Designing a minibinder for MJ1305

How can a small protein cover exposed hydrophobic side chains while also satisfying the charged groups around them? This site on MJ1305, a putative protein adenylyltransferase from Archaea, poses that problem: a helix and nearby loops mix leucine, isoleucine and tyrosine with acidic and basic residues.

Target sequence: MDEKMLNNILDEFLQKCKQKFGDDLISIILFGSYARGTAVEYSDVDLLVIAKNLPKRRIDRHKVLRDIVLEFIYRYGINISPILVEPRDLSLKSINPLICGILTGYKIIYDRDNFWKNYLERIKPIIKRIKPIFIDEEKEWKIADLI

Starting binder, 94 residues: SNYRVELEIVMGDKGGVVTIKFIMPDGDDLVVKAKYDKESGEADLEVAFNGRVLAHQILSSLQQIHRVLLENIESNDMILFAFALVVKFIKKFQ

The two are predicted to dock like this:
Amino acid sequence: MDEKMLNNILDEFLQKCKQKFGDDLISIILFGSYARGTAVEYSDVDLLVIAKNLPKRRIDRHKVLRDIVLEFIYRYGINISPILVEPRDLSLKSINPLICGILTGYKIIYDRDNFWKNYLERIKPIIKRIKPIFIDEEKEWKIADLI
Amino acid sequence: SNYRVELEIVMGDKGGVVTIKFIMPDGDDLVVKAKYDKESGEADLEVAFNGRVLAHQILSSLQQIHRVLLENIESNDMILFAFALVVKFIKKFQ
Repeated sequence: MDEKMLNNILDEFLQKCKQKFGDDLISIILFGSYARGTAVEYSDVDLLVIAKNLPKRRIDRHKVLRDIVLEFIYRYGINISPILVEPRDLSLKSINPLICGILTGYKIIYDRDNFWKNYLERIKPIIKRIKPIFIDEEKEWKIADLI
Repeated sequence: SNYRVELEIVMGDKGGVVTIKFIMPDGDDLVVKAKYDKESGEADLEVAFNGRVLAHQILSSLQQIHRVLLENIESNDMILFAFALVVKFIKKFQ
């Protein structure tokens, strides 16, 4: 998928999320192969979606965007792979391996009131103390012991 | 993800075949094979686990294809990957 089509897909997804979440939508962050420039024809479009008032159980969150994800498949054959979190899920005391992975390459699609930018500034001291270790072939993080 | 994906795509003027093989760390595999015929507008969809056919149906709509994948694949990630790729493949003939 070329960059122009990717941008059109991301803009449409943002509009769908704005319609669904309204003021509860906080940020949308592109990560994974499309953000790192390593995507292939069949690559998923990996998105972190930060929103308020999500289902309490994480297993129920996959249903929140299901109809939107299916719409993009039916229309374009594009698999959007969203990960939904609430602002409070983004800890300042411990680093989720997902966040470490996103930091290896991301693009901000939407960021209300600089929420994501401010989060990154606040976790910088923690990130500097844990040096990421890339595992062979994959651009994955292994978090070294903090202790 | 915990699985590897192998793809085989054969394209002709009047249709083609896409084969999607999910290989789990333990060596189990799940294979989705879709053969599309442009003239009939039908997809011959087969789902197999370790070579055992779980479903094999001739389908004429994307909704039917999605339903067969839902009924025969436990992983939501594999369902969506396979469905998106089969749809992308079919749209190349439309």

All structures and effects here are computed predictions, and real binding may differ. Each variant carries substitutions in the binder and is compared with the working design, the best so far.

Problem: What follows from changing leucine 7 to isoleucine in strand 1 and alanine 84 to isoleucine in helix 2?

Solution: Predicted affinity decreases sharply, and no reliable pose emerges. Binder Leu7 originally rests against target Tyr42, and Ala84 against target Ile73 and Asn79. A branched side chain may not fit where alanine does, though either substitution could be responsible.

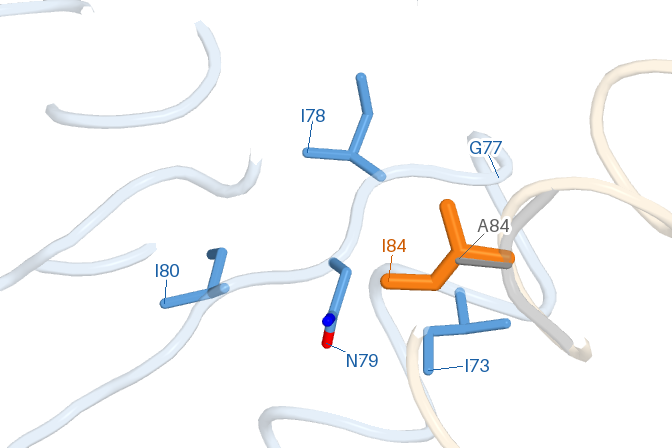
Alanine 84 (gray) to isoleucine (orange), overlaid on the earlier pose, with target Ile73 and Asn79 (blue). Throughout, dashed lines are the polar contacts of just the one model drawn; a bond that most other predictions lack is treated as absent in the text.

Problem: How do isoleucine 9 to lysine in strand 1 and aspartate 26 to asparagine in a loop fare?

Solution: This is a far better predicted binder and becomes the working design. Where Ile9 has no lasting contact, Lys9 forms a salt bridge with target Glu41. Position 26 has no steady partner before or after, so the charge pair is the likelier explanation, though it is not tested alone.

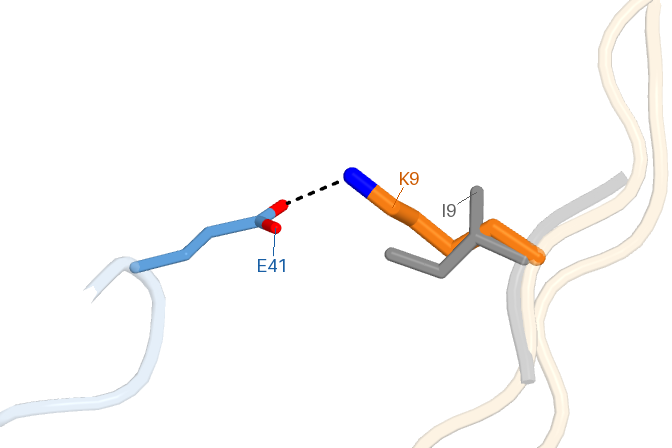
Isoleucine 9 to lysine, with target Glu41.

Problem: What if helix 2 takes leucine 85 to valine and lysine 88 to glutamate?

Solution: The pair is predicted to be very damaging, leaving the binder's placement uncertain. In the working design, Leu85 touches target Tyr42, while Lys88 hydrogen-bonds to the backbone of target Glu41. Valine has less reach, and glutamate cannot donate that bond and may repel Glu41.

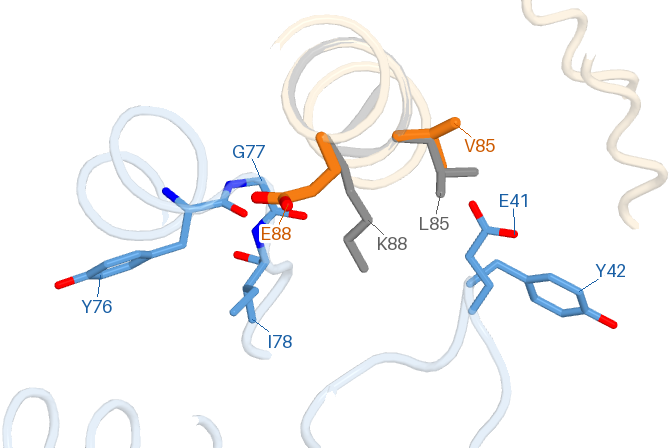
Leucine 85 to valine and lysine 88 to glutamate, overlaid near target Glu41 and Tyr42.

Problem: What comes of histidine 66 to tyrosine in helix 1 and lysine 91 to isoleucine in helix 2?

Solution: Predicted affinity decreases greatly, with no dependable complex. Binder His66 normally hydrogen-bonds to target Tyr74, and binder Lys91 to that residue's backbone. Tyrosine may be too long for the first bond, and isoleucine's side chain cannot make the second.

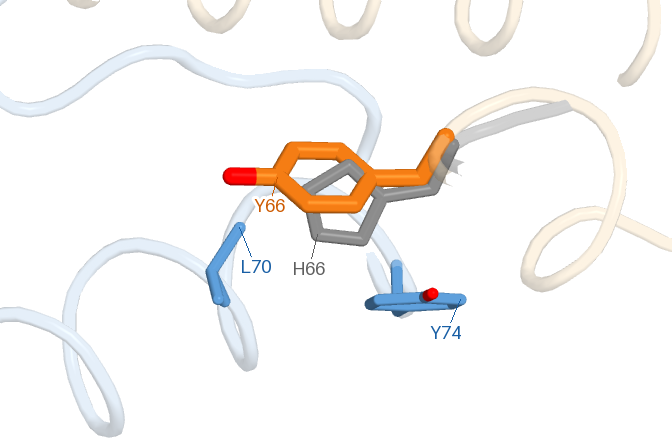
Histidine 66 to tyrosine, overlaid near target Leu70 and Tyr74.

Problem: How do glutamine 63 to leucine and histidine 66 to leucine, both in helix 1, fare?

Solution: The variant is a much poorer predicted binder and cannot be placed reliably. Both original residues touch target Tyr74. Leucines offer no side-chain hydrogen bond, suggesting that hydrophobic surface alone does not satisfy this tyrosine.

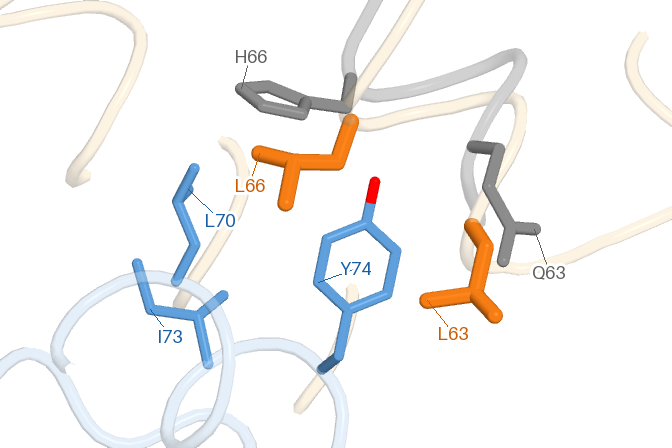
Glutamine 63 and histidine 66 to leucine, overlaid near target Leu70 and Tyr74.

Problem: What do lysine 9 to arginine and, in helix 2, lysine 92 to glutamate do?

Solution: Predicted affinity decreases steeply, and the pose becomes uncertain. Both binder lysines form salt bridges with target Glu41. Arginine keeps the charge, so the reversal at 92 is the more obvious suspect.

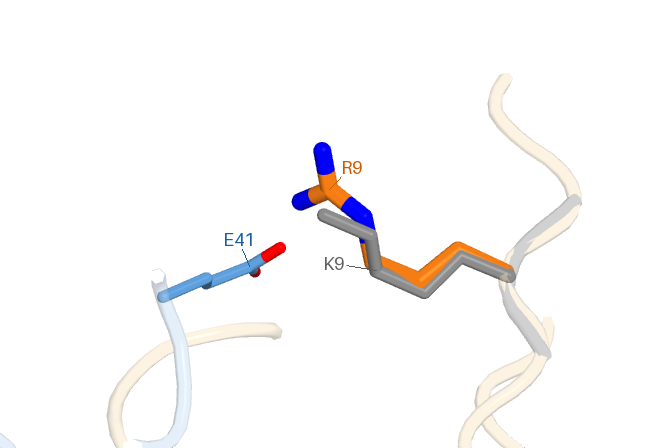
Lysine 9 to arginine, overlaid near target Glu41.

Problem: What about lysine 9 to asparagine with alanine 84 to phenylalanine?

Solution: Together they are predicted to be severely damaging, with no clear binding arrangement. Neutral asparagine cannot keep the salt bridge to target Glu41, and phenylalanine may crowd target Ile73 and Asn79.

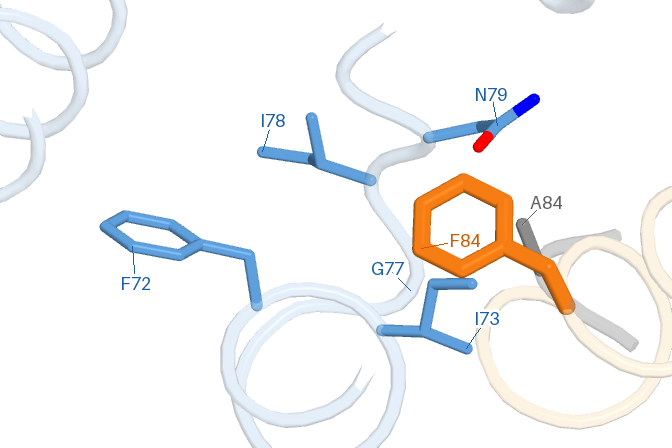
Alanine 84 to phenylalanine, overlaid near target Ile73 and Asn79.

Problem: What results from histidine 56 to arginine in strand 5 and phenylalanine 81 to lysine in helix 2?

Solution: Predicted affinity decreases. Binder position 81 trades packing against target Tyr42 for a bond to its backbone and a salt bridge with target Asp44; position 56 has no steady contact either way. Elsewhere, binder His66 loses its hydrogen bond and Phe83 leaves target Ile73 and Tyr74, which may outweigh the gains.

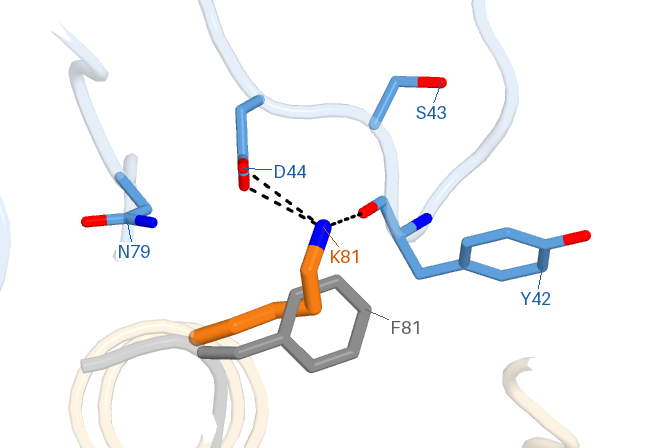
Phenylalanine 81 to lysine, with target Tyr42 and Asp44.

Problem: How do leucine 70 to glutamate in helix 1 and isoleucine 79 to phenylalanine in helix 2 perform?

Solution: Predicted affinity increases, and this becomes the working design. Neither old residue engages the target steadily. Now binder Glu70 forms a salt bridge with target Arg66, Phe79 covers target Leu70, and binder Asn76 also bonds to Arg66. Either substitution, or both, may contribute.

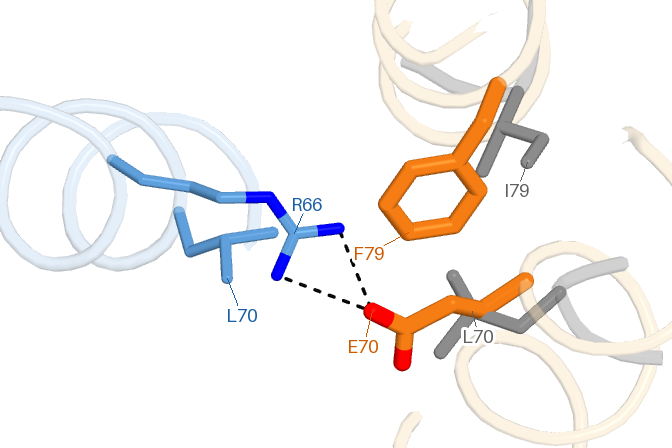
Leucine 70 to glutamate and isoleucine 79 to phenylalanine, with target Arg66 and Leu70.

Problem: What happens with glutamate 70 to aspartate and lysine 91 to methionine?

Solution: This is a far poorer predicted binder, and its pose shifts. Asp70 keeps the salt bridge to target Arg66. Met91 still touches target Tyr76 but loses lysine's bond to the backbone of target Tyr74. That loss, or aspartate's shorter reach, may displace the binder.

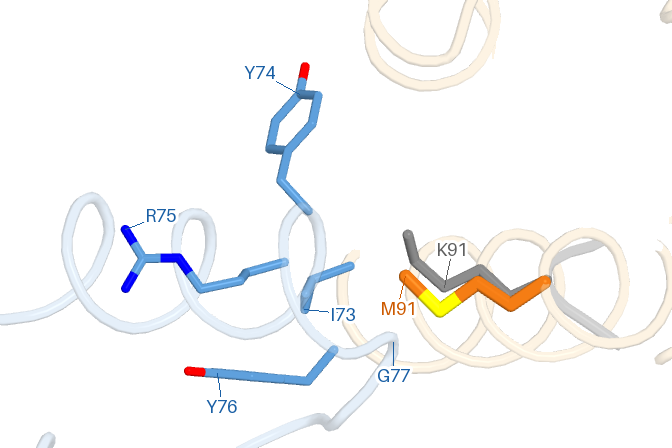
Lysine 91 to methionine, with target Tyr74 and Tyr76.

Problem: What if helix 2 carries phenylalanine 79 to glutamine and phenylalanine 83 to tryptophan?

Solution: Predicted affinity decreases sharply, and the binder docks differently. The two phenylalanines together cover target Leu70, Ile73 and Tyr74. Gln79 finds no steady partner and Trp83 meets target Arg58 and Ile59 instead, suggesting that the new pair fits the original patch poorly.

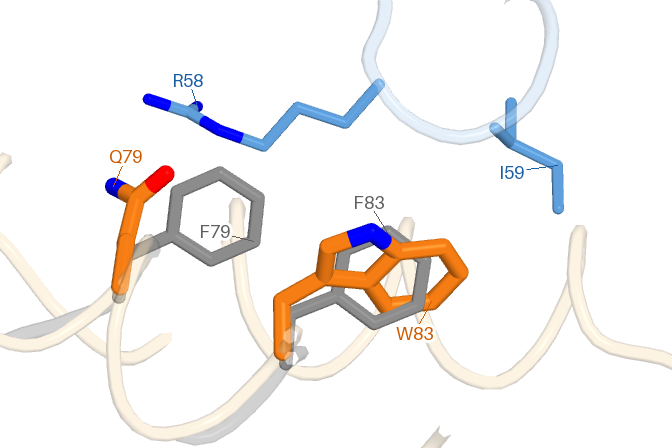
Phenylalanine 79 to glutamine and phenylalanine 83 to tryptophan, with the earlier binder overlaid, near target Arg58 and Ile59.

Problem: What is the effect of glutamine 63 to tyrosine and lysine 91 to arginine?

Solution: They are predicted to be highly damaging, and no trustworthy pose remains. Binder Gln63 lies against target Tyr74, whose backbone accepts a bond from binder Lys91. The charge is preserved, but the larger side chains may not suit this geometry.

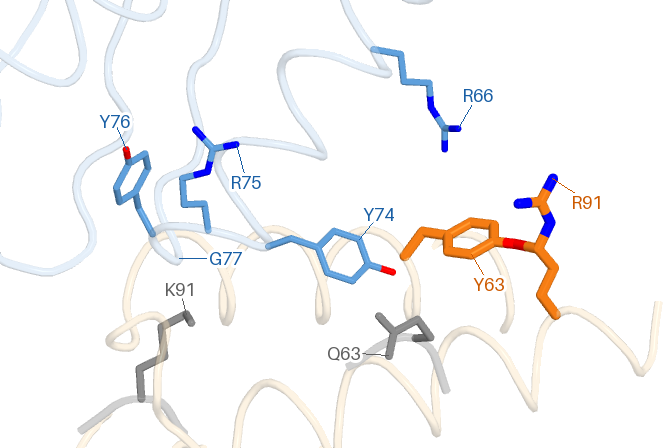
Glutamine 63 to tyrosine and lysine 91 to arginine, overlaid near target Tyr74 and Tyr76.

Problem: What about leucine 80 to phenylalanine and phenylalanine 83 to aspartate in helix 2?

Solution: Predicted affinity decreases, and the binder sits elsewhere. Both original residues cover target Leu70 and Ile73, a patch that probably disfavors aspartate's charge. Binder Asp83 has no lasting contact, while Phe80 meets target Arg58, Ile83, Val85 and Leu98.

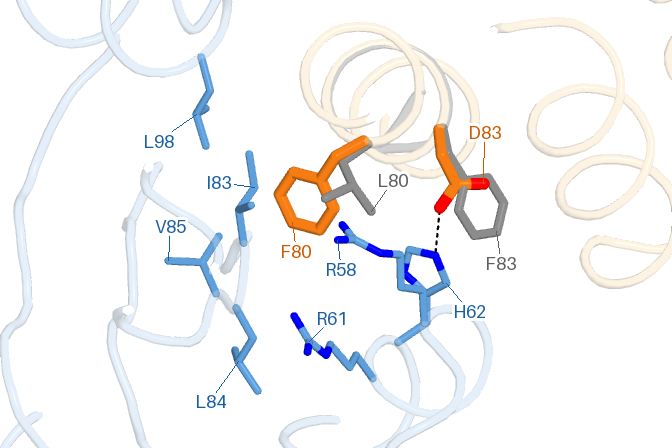
Leucine 80 to phenylalanine and phenylalanine 83 to aspartate, with the earlier binder overlaid, near target Arg58 and Val85.

Problem: Where do leucine 62 to lysine in helix 1 and lysine 92 to histidine lead?

Solution: The result is a much poorer predicted binder with no settled placement. Lysine puts charge where Leu62 meets target Tyr74, and histidine, shorter and mostly neutral, is unlikely to preserve the salt bridge to target Glu41.

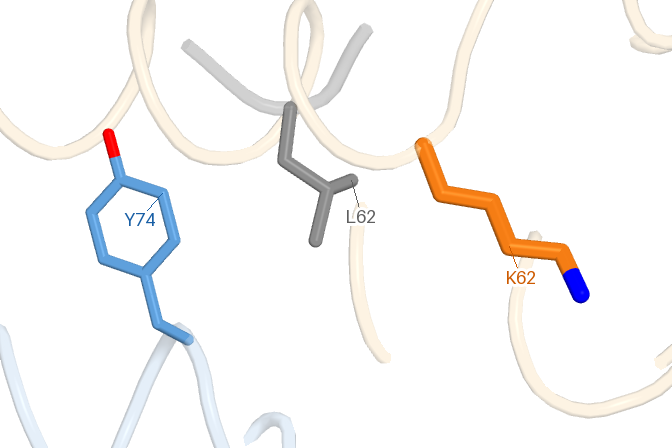
Leucine 62 to lysine, overlaid near target Tyr74.

Problem: How do lysine 9 to histidine and histidine 66 to isoleucine perform?

Solution: Predicted affinity decreases greatly, leaving the pose unresolved. The substitutions probably remove both the salt bridge to target Glu41 and the hydrogen bond to target Tyr74.

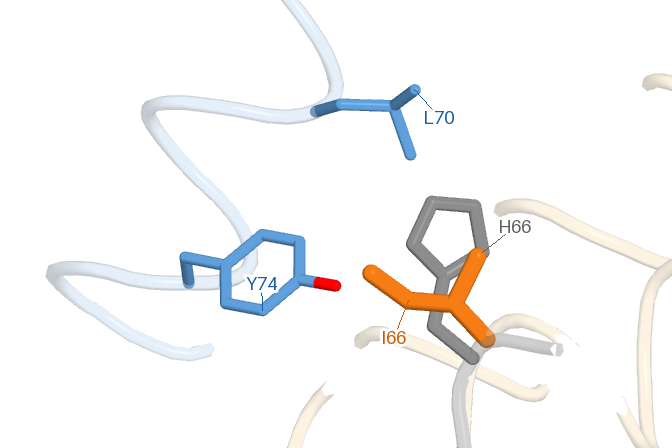
Histidine 66 to isoleucine, overlaid near target Leu70 and Tyr74.

Problem: What if phenylalanine 79 to glutamine accompanies phenylalanine 81 to lysine?

Solution: The pair is predicted to be tolerated, with no clear gain, so the working design stays. Gln79 exchanges packing against target Leu70 for a hydrogen bond to target Arg66. Lys81 turns contact with target Asp44 into a salt bridge. Polar gains may balance lost packing.

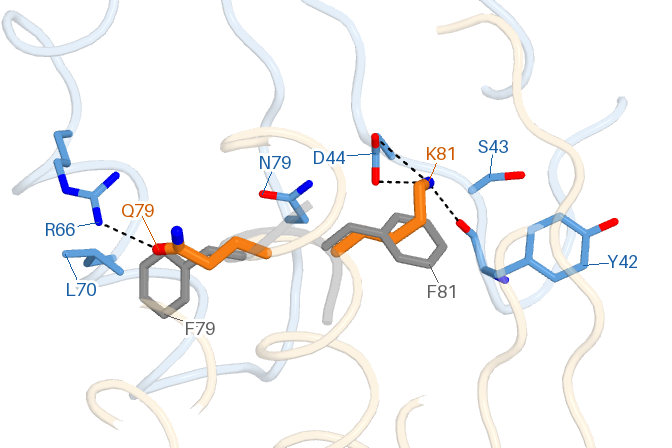
Phenylalanine 79 to glutamine and phenylalanine 81 to lysine, with target Asp44, Arg66 and Leu70.

Problem: What follows from asparagine 76 to tryptophan and phenylalanine 83 to tryptophan in helix 2?

Solution: They are predicted to be very damaging. Binder Trp76 lies against target Arg66 and Leu70, but the bonds from binder Asn76 and Glu70 to that arginine vanish. Trp83 keeps target Ile73 and Tyr74 but loses Leu70. The added bulk may disrupt the fit.

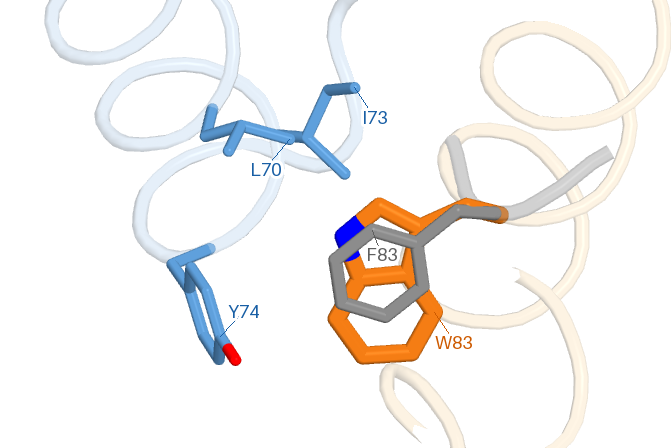
Phenylalanine 83 to tryptophan, with target Leu70, Ile73 and Tyr74.

The best design combines isoleucine 9 to lysine, aspartate 26 to asparagine, leucine 70 to glutamate and isoleucine 79 to phenylalanine. It is a far better predicted binder than the start, with a confidently modelled interface.

Final sequence: SNYRVELEKVMGDKGGVVTIKFIMPNGDDLVVKAKYDKESGEADLEVAFNGRVLAHQILSSLQQIHRVLEENIESNDMFLFAFALVVKFIKKFQ

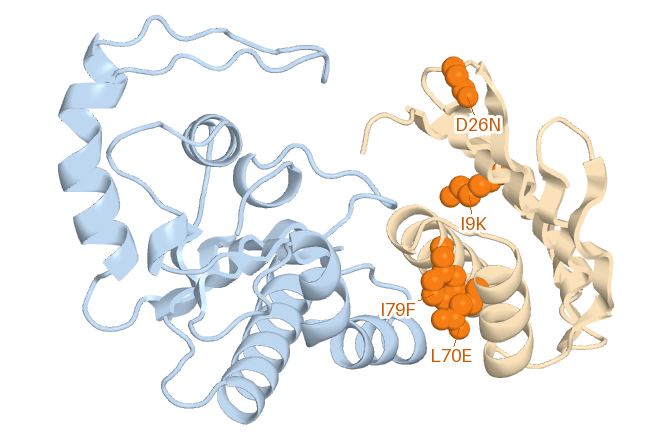
The final complex, with the target pale blue, the binder pale orange and substituted side chains as orange spheres.

The predictions favor a hydrophobic center, with binder Phe79, Leu80, Phe83, Val87 and a small Ala84 over target Leu70 and Ile73. Target Tyr74 appears best served by packing from binder Leu62 and Gln63 and hydrogen bonds from binder His66 and Lys91. At the edges, the predictions favor binder lysines 9, 88 and 92 around target Glu41, and binder Glu70 and Asn76 facing target Arg66. Binder positions 79 and 81 tolerate a polar pair that finds partners. Although paired substitutions leave individual effects uncertain, the predictions argue against extra bulk at binder positions 76, 83 or 84, charge at 62 or 83, acids near target Glu41, and losing the hydrogen bonds to target Tyr74.